TsaE is a bacterial ATPase involved in making the tRNA modification threonylcarbamoyladenosine. The target here was a gammaproteobacterial TsaE, and the binder was a helical miniprotein of 93 residues.

Target sequence: MKIENELEMLQAGAVFAKGLRPGLLIFLIGDLGAGKTTFVRGVLRALGHVGAVKSPTYNIVEPYELDNQLFYHFDLYRVSDAEELEYMGIRDYLRTDTISFVEWPDKGEGILPVADVVINFTINGTKRVLEMVAK

Starting binder: MTEEQKQRLKELLKRNVRLMTKLAKETITKEETKELNKTIDEIIKIVWSAGEDVEIPFEAEEGRLWEALINLLTGFKAEKFLAVLFVARRENQ

The two are predicted to dock like this:
């Protein structure tokens, strides 16, 4: 699916939010600037989040609590060894009552479980292409 | 689509554009966010009720967001996660 600009990417996030349920693990795959964080921003803002939504590149994870639902936004870009995720206790975050978005999930290969949804973000000039696969 | 559905869809799409613009600019209030979500819910109901008879009202600048939204709701393959979730909601509503 083609995304022409930021507003459309936020809209895609807002629509995706309508389909969320507790326990979902969503992988976001794509290069820097492909729209992963903008998509997550659309989701969280549509669910009522007030404030910044930026990739938690430094802290690896940022929690959000919206209407008694706990969300986690992970950015694994700076993870050099997947075992770092075991050390931080990532399995304690990925529960049946949480919803997690994971940017750069290949950095967690061997530790992360299978995602419920994989979203691929492809850069095509000024446009973006989204492809979603449910598992 | 009935003429009433077409007119209602056009009104909802105009409202969706205004509210999405506020969301993008971080000027949206909590009450407006609830309105946005209700608007999206109503658009989903109309589009999926109309099925293949859906008509996208195209307006100048707003028409691109309208087209993108409708394509999200109709262009997803039935086996894709979002399409399965929204089909299940439609059948259970």
């Amino acid at each position: 699916m083609k995304i022409e600009n930021e507003l459309e990417m936020l809209q895609a996030g807002a629509v995706f939010a309508k389909g969320l349920r507790p326990g979902l693990l969503i992988f976001l795959i794509g290069d820097l600037g492909a729209g992963k964080t903008t998509f997550v921003r659309g989701v969280l803002r549509a669910l009522g989040h007030v404030g910044a939504v930026k990739s938690p590149t430094y802290n690896i994870v940022e929690p959000y609590e919206l209407d008694n639902q706990l969300f986690y936004h992970f950015d694994l870009y700076r993870v050099s060894d997947a075992e770092e995720l075991e050390y931080m206790g990532i399995r304690d975050y990925l529960r049946t009552d949480t919803i997690s978005f994971v940017e750069w999930p290949d950095k967690g290969e061997g530790i992360l479980p299978v995602a419920d949804v994989v979203i691929n973000f492809t850069i095509n000039g000024t446009k973006r292409v989204l492809e979603m696969v449910a598992k | 689509m009935t003429e009433e559905q077409k007119q209602r869809l056009k009104e909802l799409l105009k409202r969706n554009v205004r509210l999405m613009t506020k969301l993008a600019k971080e000027t949206i209030t909590k009450e407006e966010t609830k309105e946005l979500n209700k608007t999206i819910d109503e658009i989903i109901k109309i589009v999926w009720s109309a099925g293949e008879d859906v008509e996208i009202p195209f307006e100048a600048e707003e028409g691109r967001l309208w087209e993108a939204l409708i394509n999200l709701l109709t262009g997803f393959k039935a086996e894709k996660f979002l399409a399965v979730l929204f089909v299940a909601r439609r059948e259970n509503q």

The site centred on the target helix running through L7, Q11, V15 and K18. On one side lay a second helix bearing R45 and A46, followed by the loop containing G51, and on the other lay strand residues including M1, V117 and M132. All structures and outcomes described here were computed, and none was measured. Each design made substitutions in the best binder so far, the incumbent, and was compared with it.

The first design combined M20Y and L73Y. Binder M20, in helix 1, had rested against target L10 and Q11, while L73 in helix 3 only grazed target V15. Predicted binding was greatly reduced, and the variant could not be placed reliably on the target. Two rigid aromatic rings may have been too bulky for the space beside the central helix.

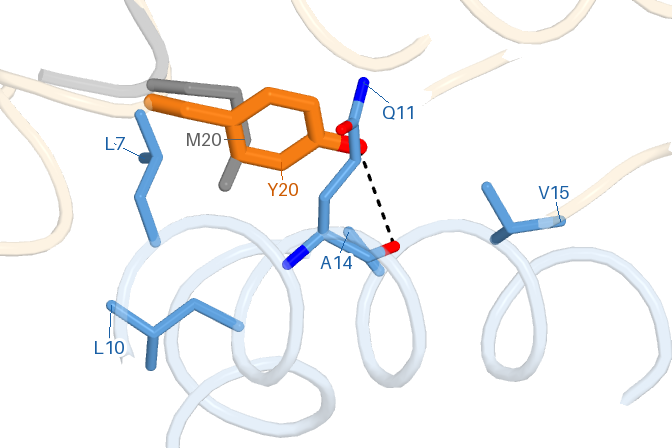
M20Y is shown near target L10, Q11 and A14, with the old side chain gray, the new one orange and target residues blue. Here and below, any dashes link polar atoms that lie close in one sampled model; the description keeps to bonds found in a majority of the models.

Next came N16T, N37D, R64Y and L82M. Binder N16 had hydrogen-bonded to target Q11, and N37 to the backbone of target A46. Binder R64 had formed a salt bridge with target E4, and L82 had brushed target F16. Predicted affinity decreased sharply, with no dependable binding geometry. Tyrosine cannot preserve the salt bridge, and aspartate lacks asparagine's hydrogen-bond donor, so either loss could have contributed.

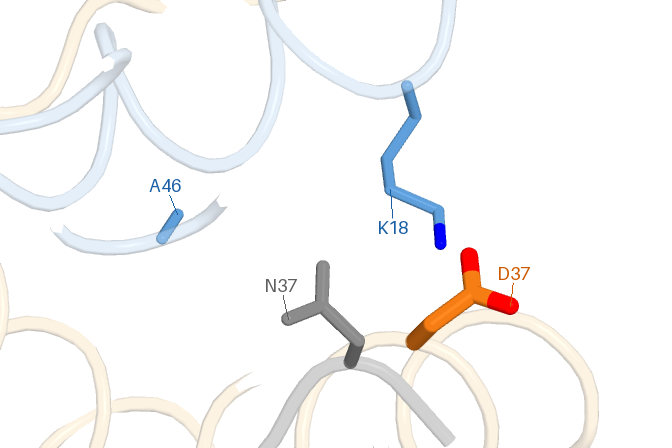
N37D, overlaid on the incumbent's pose, is shown with target K18 and A46.

The third design made E26D, K30R, N37E and F76Y. Binder loop residue E26 had paired with target R45, and K30 had no lasting contact. Binder N37 had bonded to target A46, and F76 had lain against target M1 and M132. Predicted affinity was much lower, and the binding mode was unresolved. Plausible causes were the lost amide at binder position 37 and a new hydroxyl among the target's methionines.

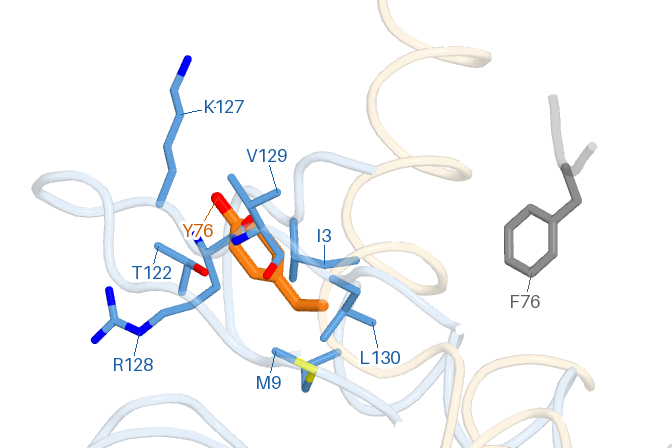
F76Y, overlaid on the incumbent's pose, is shown with target I3, M9 and L130.

L69H and R89W followed. Binder L69 had leaned on target Q11, while R89 in helix 4 had contacted target K18 and hydrogen-bonded to its backbone. The pair greatly reduced predicted binding and left no trustworthy complex. Histidine may have been too polar for the leucine's place, and tryptophan probably could not reproduce arginine's flexible reach.

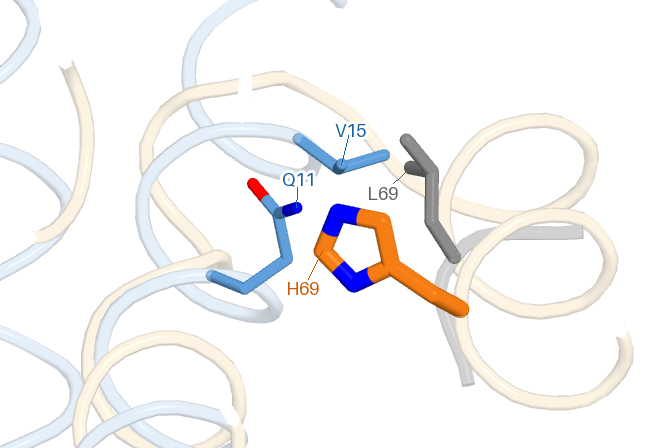
L69H, overlaid on the incumbent's pose, is shown with target Q11 and V15.

The fifth design carried N37D, L69V, L85Y and F86M. Binder N37, L69 and L85 had met target A46, Q11 and G19, respectively, while F86 had no persistent partner. Predicted affinity fell steeply, and the placement was uncertain. Besides the lost amide, valine might have fallen short of the target, and tyrosine might have crowded the helix surface at the glycine.

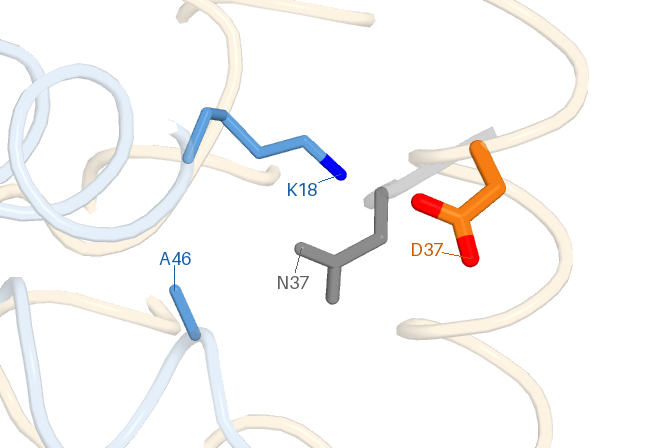
N37D from this design, overlaid on the incumbent's pose, is shown beside target K18 and A46.

Another design paired E26R with F86L. Binder E26 had made the salt bridge to target R45, and F86 had stayed clear of the target. Predicted binding was reduced by a wide margin, and no reliable pose emerged. Replacing an attractive charge with a repulsive one beside the target arginine was the likeliest cause, although F86L could have disturbed the binder's own packing.

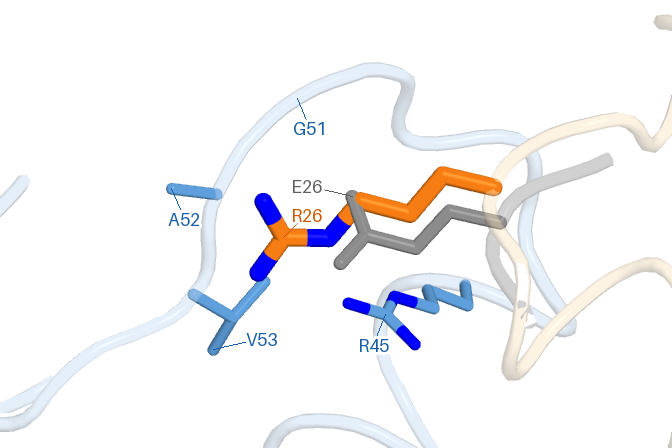
E26R, overlaid on the incumbent's pose, is shown with target R45, G51 and A52.

In the seventh design the substitutions were L23A and F81L. Binder L23 had lain against target R45, also making a backbone hydrogen bond to it. Binder F81 had covered target F16, V117 and A134. Predicted affinity was far lower, with the complex poorly defined. Both replacements were smaller, which suggested a loss of nonpolar packing on both sides of the site.

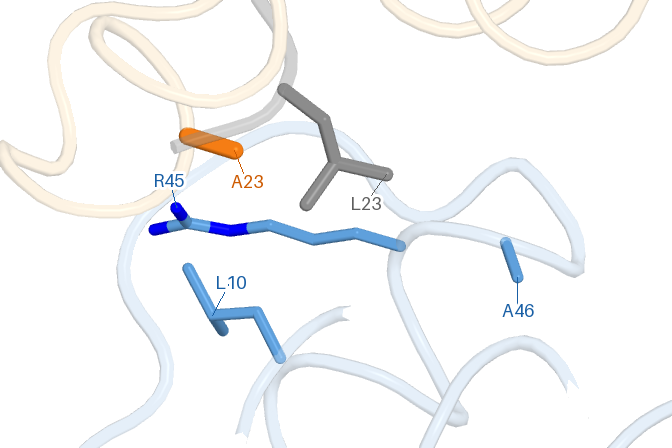
L23A is shown with target L10, R45 and A46.

N37Y, L65Y, F81Y and F86M were then tried together. Binder N37 had bonded to target A46, L65 had contacted target L7 and E8, and F81 had occupied the patch around target F16. Binder F86 had no regular contact. There was a large decrease in predicted affinity and no convincing arrangement of the chains. The tyrosines added bulk or buried a hydroxyl, perhaps, but their effects could not be separated.

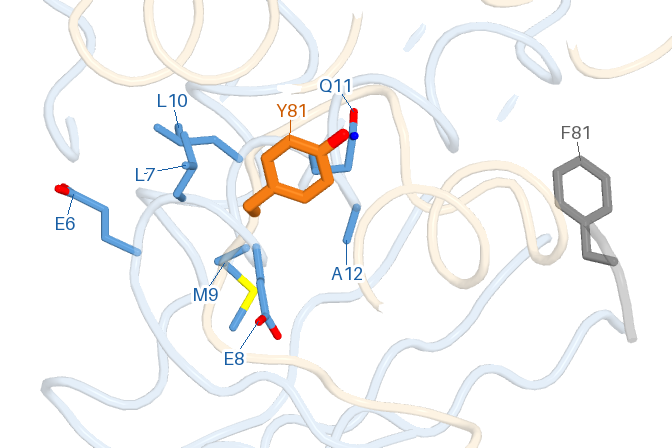
F81Y, overlaid on the incumbent's pose, is shown with target L7, M9 and L10.

The ninth design joined N16Y to F86R. Binder N16 had supplied a hydrogen bond to target Q11, whereas F86 had made no stable contact. Predicted binding was strongly reduced, and the pose was unreliable. A large ring may not have fitted beside the target glutamine, or a charge in place of phenylalanine may have unsettled the binder's fold.

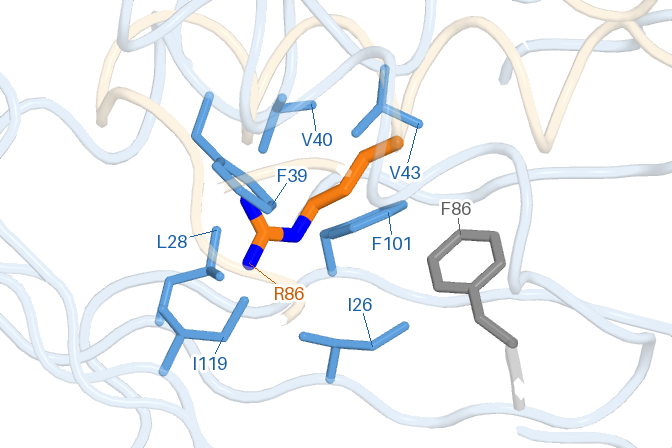
F86R, overlaid on the incumbent's pose, is shown with target I26, F39 and F101.

M20H and F81L came next. Binder M20 had sat against target L10 and Q11, and F81 against target F16, V117 and A134. Predicted affinity dropped heavily, leaving the binding mode in doubt. Both replacements had now appeared at positions changed in earlier losing designs, consistent with a preference for flexible methionine and broad phenylalanine there, though neither was tested alone.

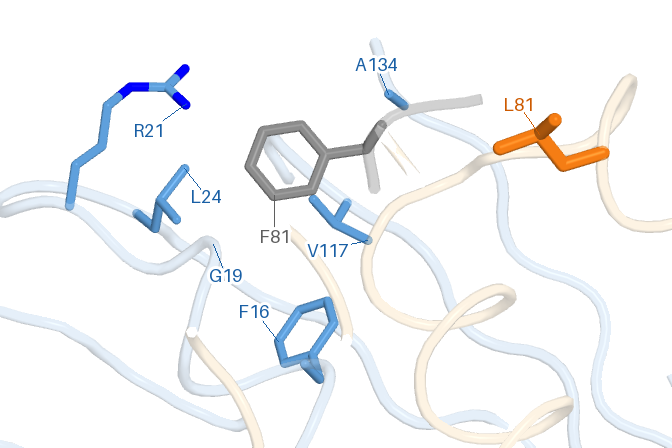
F81L, overlaid on the incumbent's pose, is shown with target F16, V117 and A134.

The eleventh design introduced K30M and N37F, both in helix 2. Binder K30 had no consistent partner, and N37 had bonded to the backbone of target A46. Predicted affinity was much lower, and the binder found no well-defined position. N37F was the more natural suspect, because a phenyl ring cannot hydrogen-bond to backbone as an amide does.

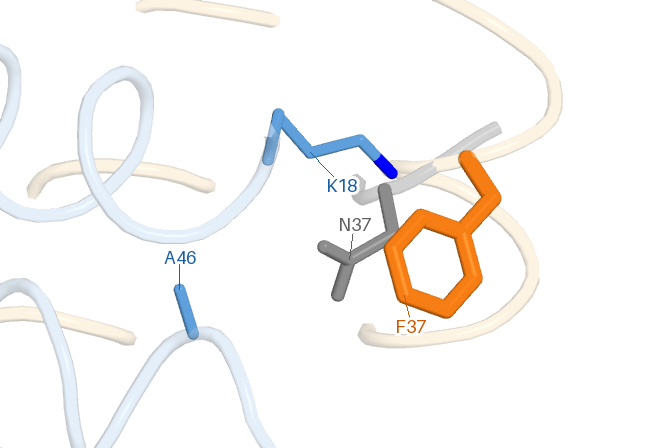
N37F, overlaid on the incumbent's pose, is shown with target K18 and A46.

N37F was also combined with F76Y, K80I and R89Y. Binder N37 and R89 had bonded to the target backbone at A46 and K18. Binder F76 had contacted target M1 and M132, and K80 had skimmed target V133 and A134. Again predicted binding was greatly reduced, without a credible pose. Any added nonpolar contact apparently failed to offset the disturbance to existing interactions.

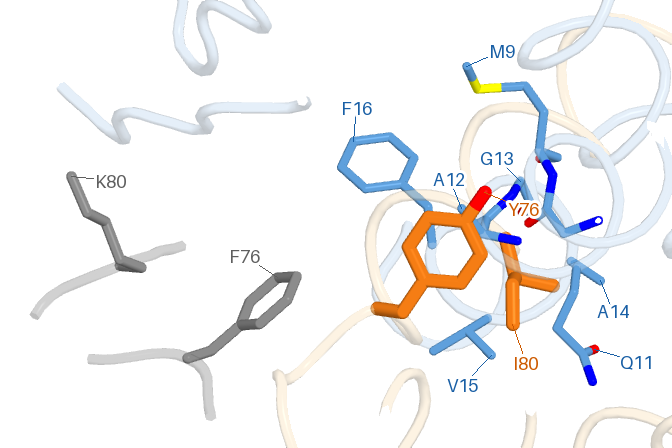
F76Y and K80I, overlaid on the incumbent's pose, are shown with target A12, V15 and F16.

The thirteenth design made L65Q and K77M in helix 3. Binder L65 had rested on target L7 and E8, and K77 had no sustained contact. Predicted binding was improved, and both substitutions were carried forward. Binder Q65 only grazed target L7, and M77 remained away from the target, but binder N37 gained a hydrogen bond to target K18. Glutamine may have suited the acidic surroundings of target E8, though the local contacts did not explain the gain.

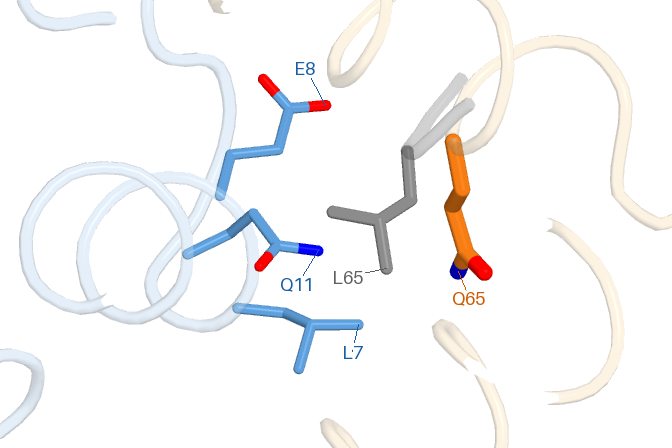
L65Q is shown with target L7, E8 and Q11.

On that incumbent, the next design made N16D, T21K, E26D and E79T. Binder N16 had bonded to target Q11, and E26 had paired with target R45. Binder T21 and E79 had lightly touched target L7 and M132, respectively. Predicted affinity increased, and this design became the incumbent.

Binder D26 kept the salt bridge with target R45, and also contacted target G51 and hydrogen-bonded to its backbone. Binder D16 gave up the hydrogen bond to target Q11, K21 and T79 remained marginal, and L85 lost contact with target G19. The shorter acid may have been better placed to engage both the arginine and the loop. E26D was not isolated, however, and it had also been part of the third design, so the accompanying substitutions mattered.

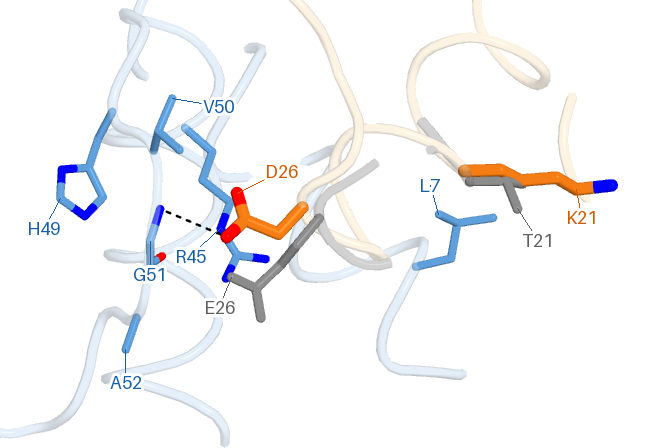
E26D and T21K are shown with target L7, R45 and G51.

The fifteenth design comprised D26S, I44V, L72E and L85I. Binder D26 had engaged target R45 and G51, and L72 had nestled against target M1, Q11 and A12. Binder L85 had by then come to rest on target K18, which I44 only brushed. Predicted affinity was far lower, with no secure placement. Serine could not form the salt bridge, and glutamate probably put a charge into a largely nonpolar contact.

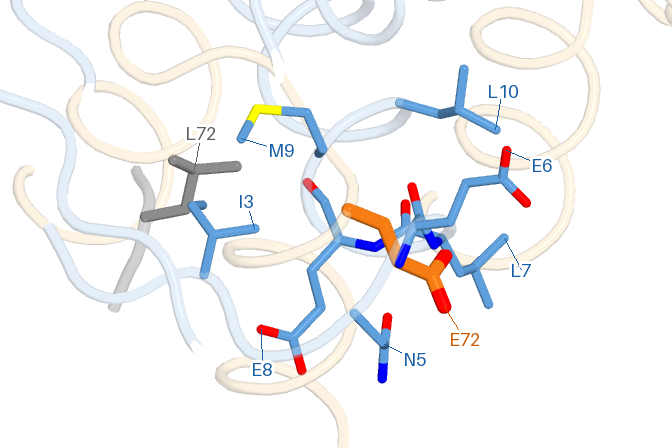
L72E, overlaid on the incumbent's pose, is shown with target I3, L7 and E8.

L73M and F76N were tested as a pair. Binder L73 had contacted target V15, and F76 had spanned target M1, V15, F16 and M132. Predicted binding was severely reduced, and the complex was ill defined. A small polar asparagine seemed unable to cover that hydrophobic surface, although L73M may have shared the blame.

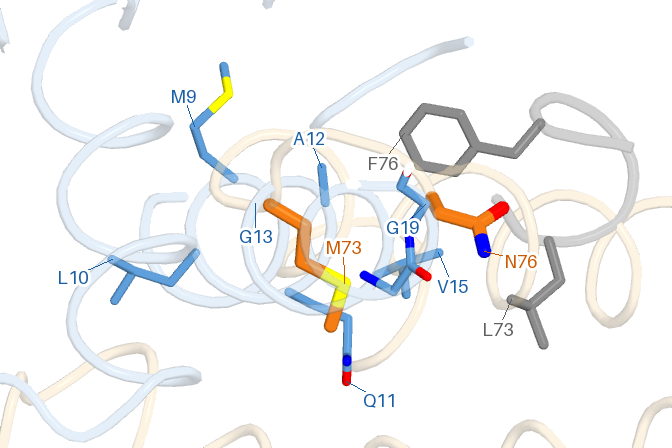
F76N and L73M, overlaid on the incumbent's pose, are shown with target A12, V15 and K18.

The seventeenth design made D16S, K21I, D26L and L69V. Binder D16 and K21 had only skimmed target Q11 and L7. Binder D26 had held target R45 and G51, and L69 had lain against target Q11. Predicted affinity decreased greatly, and no pose could be trusted. Leucine could supply neither of the aspartate's polar interactions, and the shorter valine may have added to the loss.

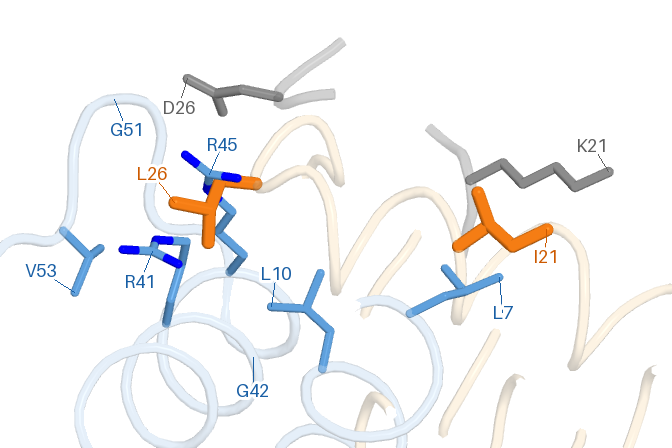
D26L and K21I, overlaid on the incumbent's pose, are shown with target L7, R45 and G51.

The best design overall was the fourteenth, carrying N16D, T21K, E26D, L65Q, K77M and E79T. Its predicted affinity was much higher than that of the starting binder, and its interface was modelled with confidence.

Best binder: MTEEQKQRLKELLKRDVRLMKKLAKDTITKEETKELNKTIDEIIKIVWSAGEDVEIPFEAEEGRQWEALINLLTGFMATKFLAVLFVARRENQ

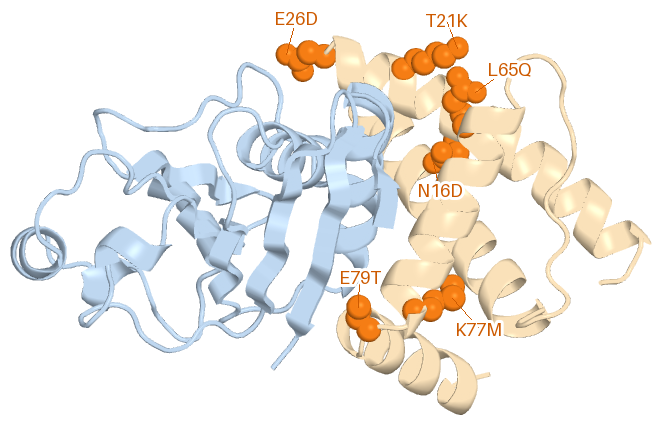
The whole final complex is shown with the target pale blue, the binder pale orange and the side chains that differ from the start as orange spheres.

The predictions favored a hydrophobic centre with polar anchors around it. Binder F76 and F81 covered the patch formed by target V15, F16, L20, L24, V117 and M132. Binder M20, L23, L69, L72 and L73 laid aliphatic side chains along the central target helix, from L10 to V15. Among the anchors, a short acid at binder position 26 engaged target R45 and G51, and the amide of binder N37 linked target K18 and A46. Binder D41 paired with target K18, and binder R64 with target E4 and E8. Binder positions 16 and 65 accepted aspartate and glutamine despite losing contacts.

The predictions argued against removing the negative charge at binder position 26, replacing N37 with an acid or an aromatic ring, and shrinking or adding polarity to the hydrophobic centre. Every design that added tyrosine or tryptophan also had much lower predicted affinity. Because all substitutions were tested in combination, these preferences remained inferences, best supported where the same position recurred across designs.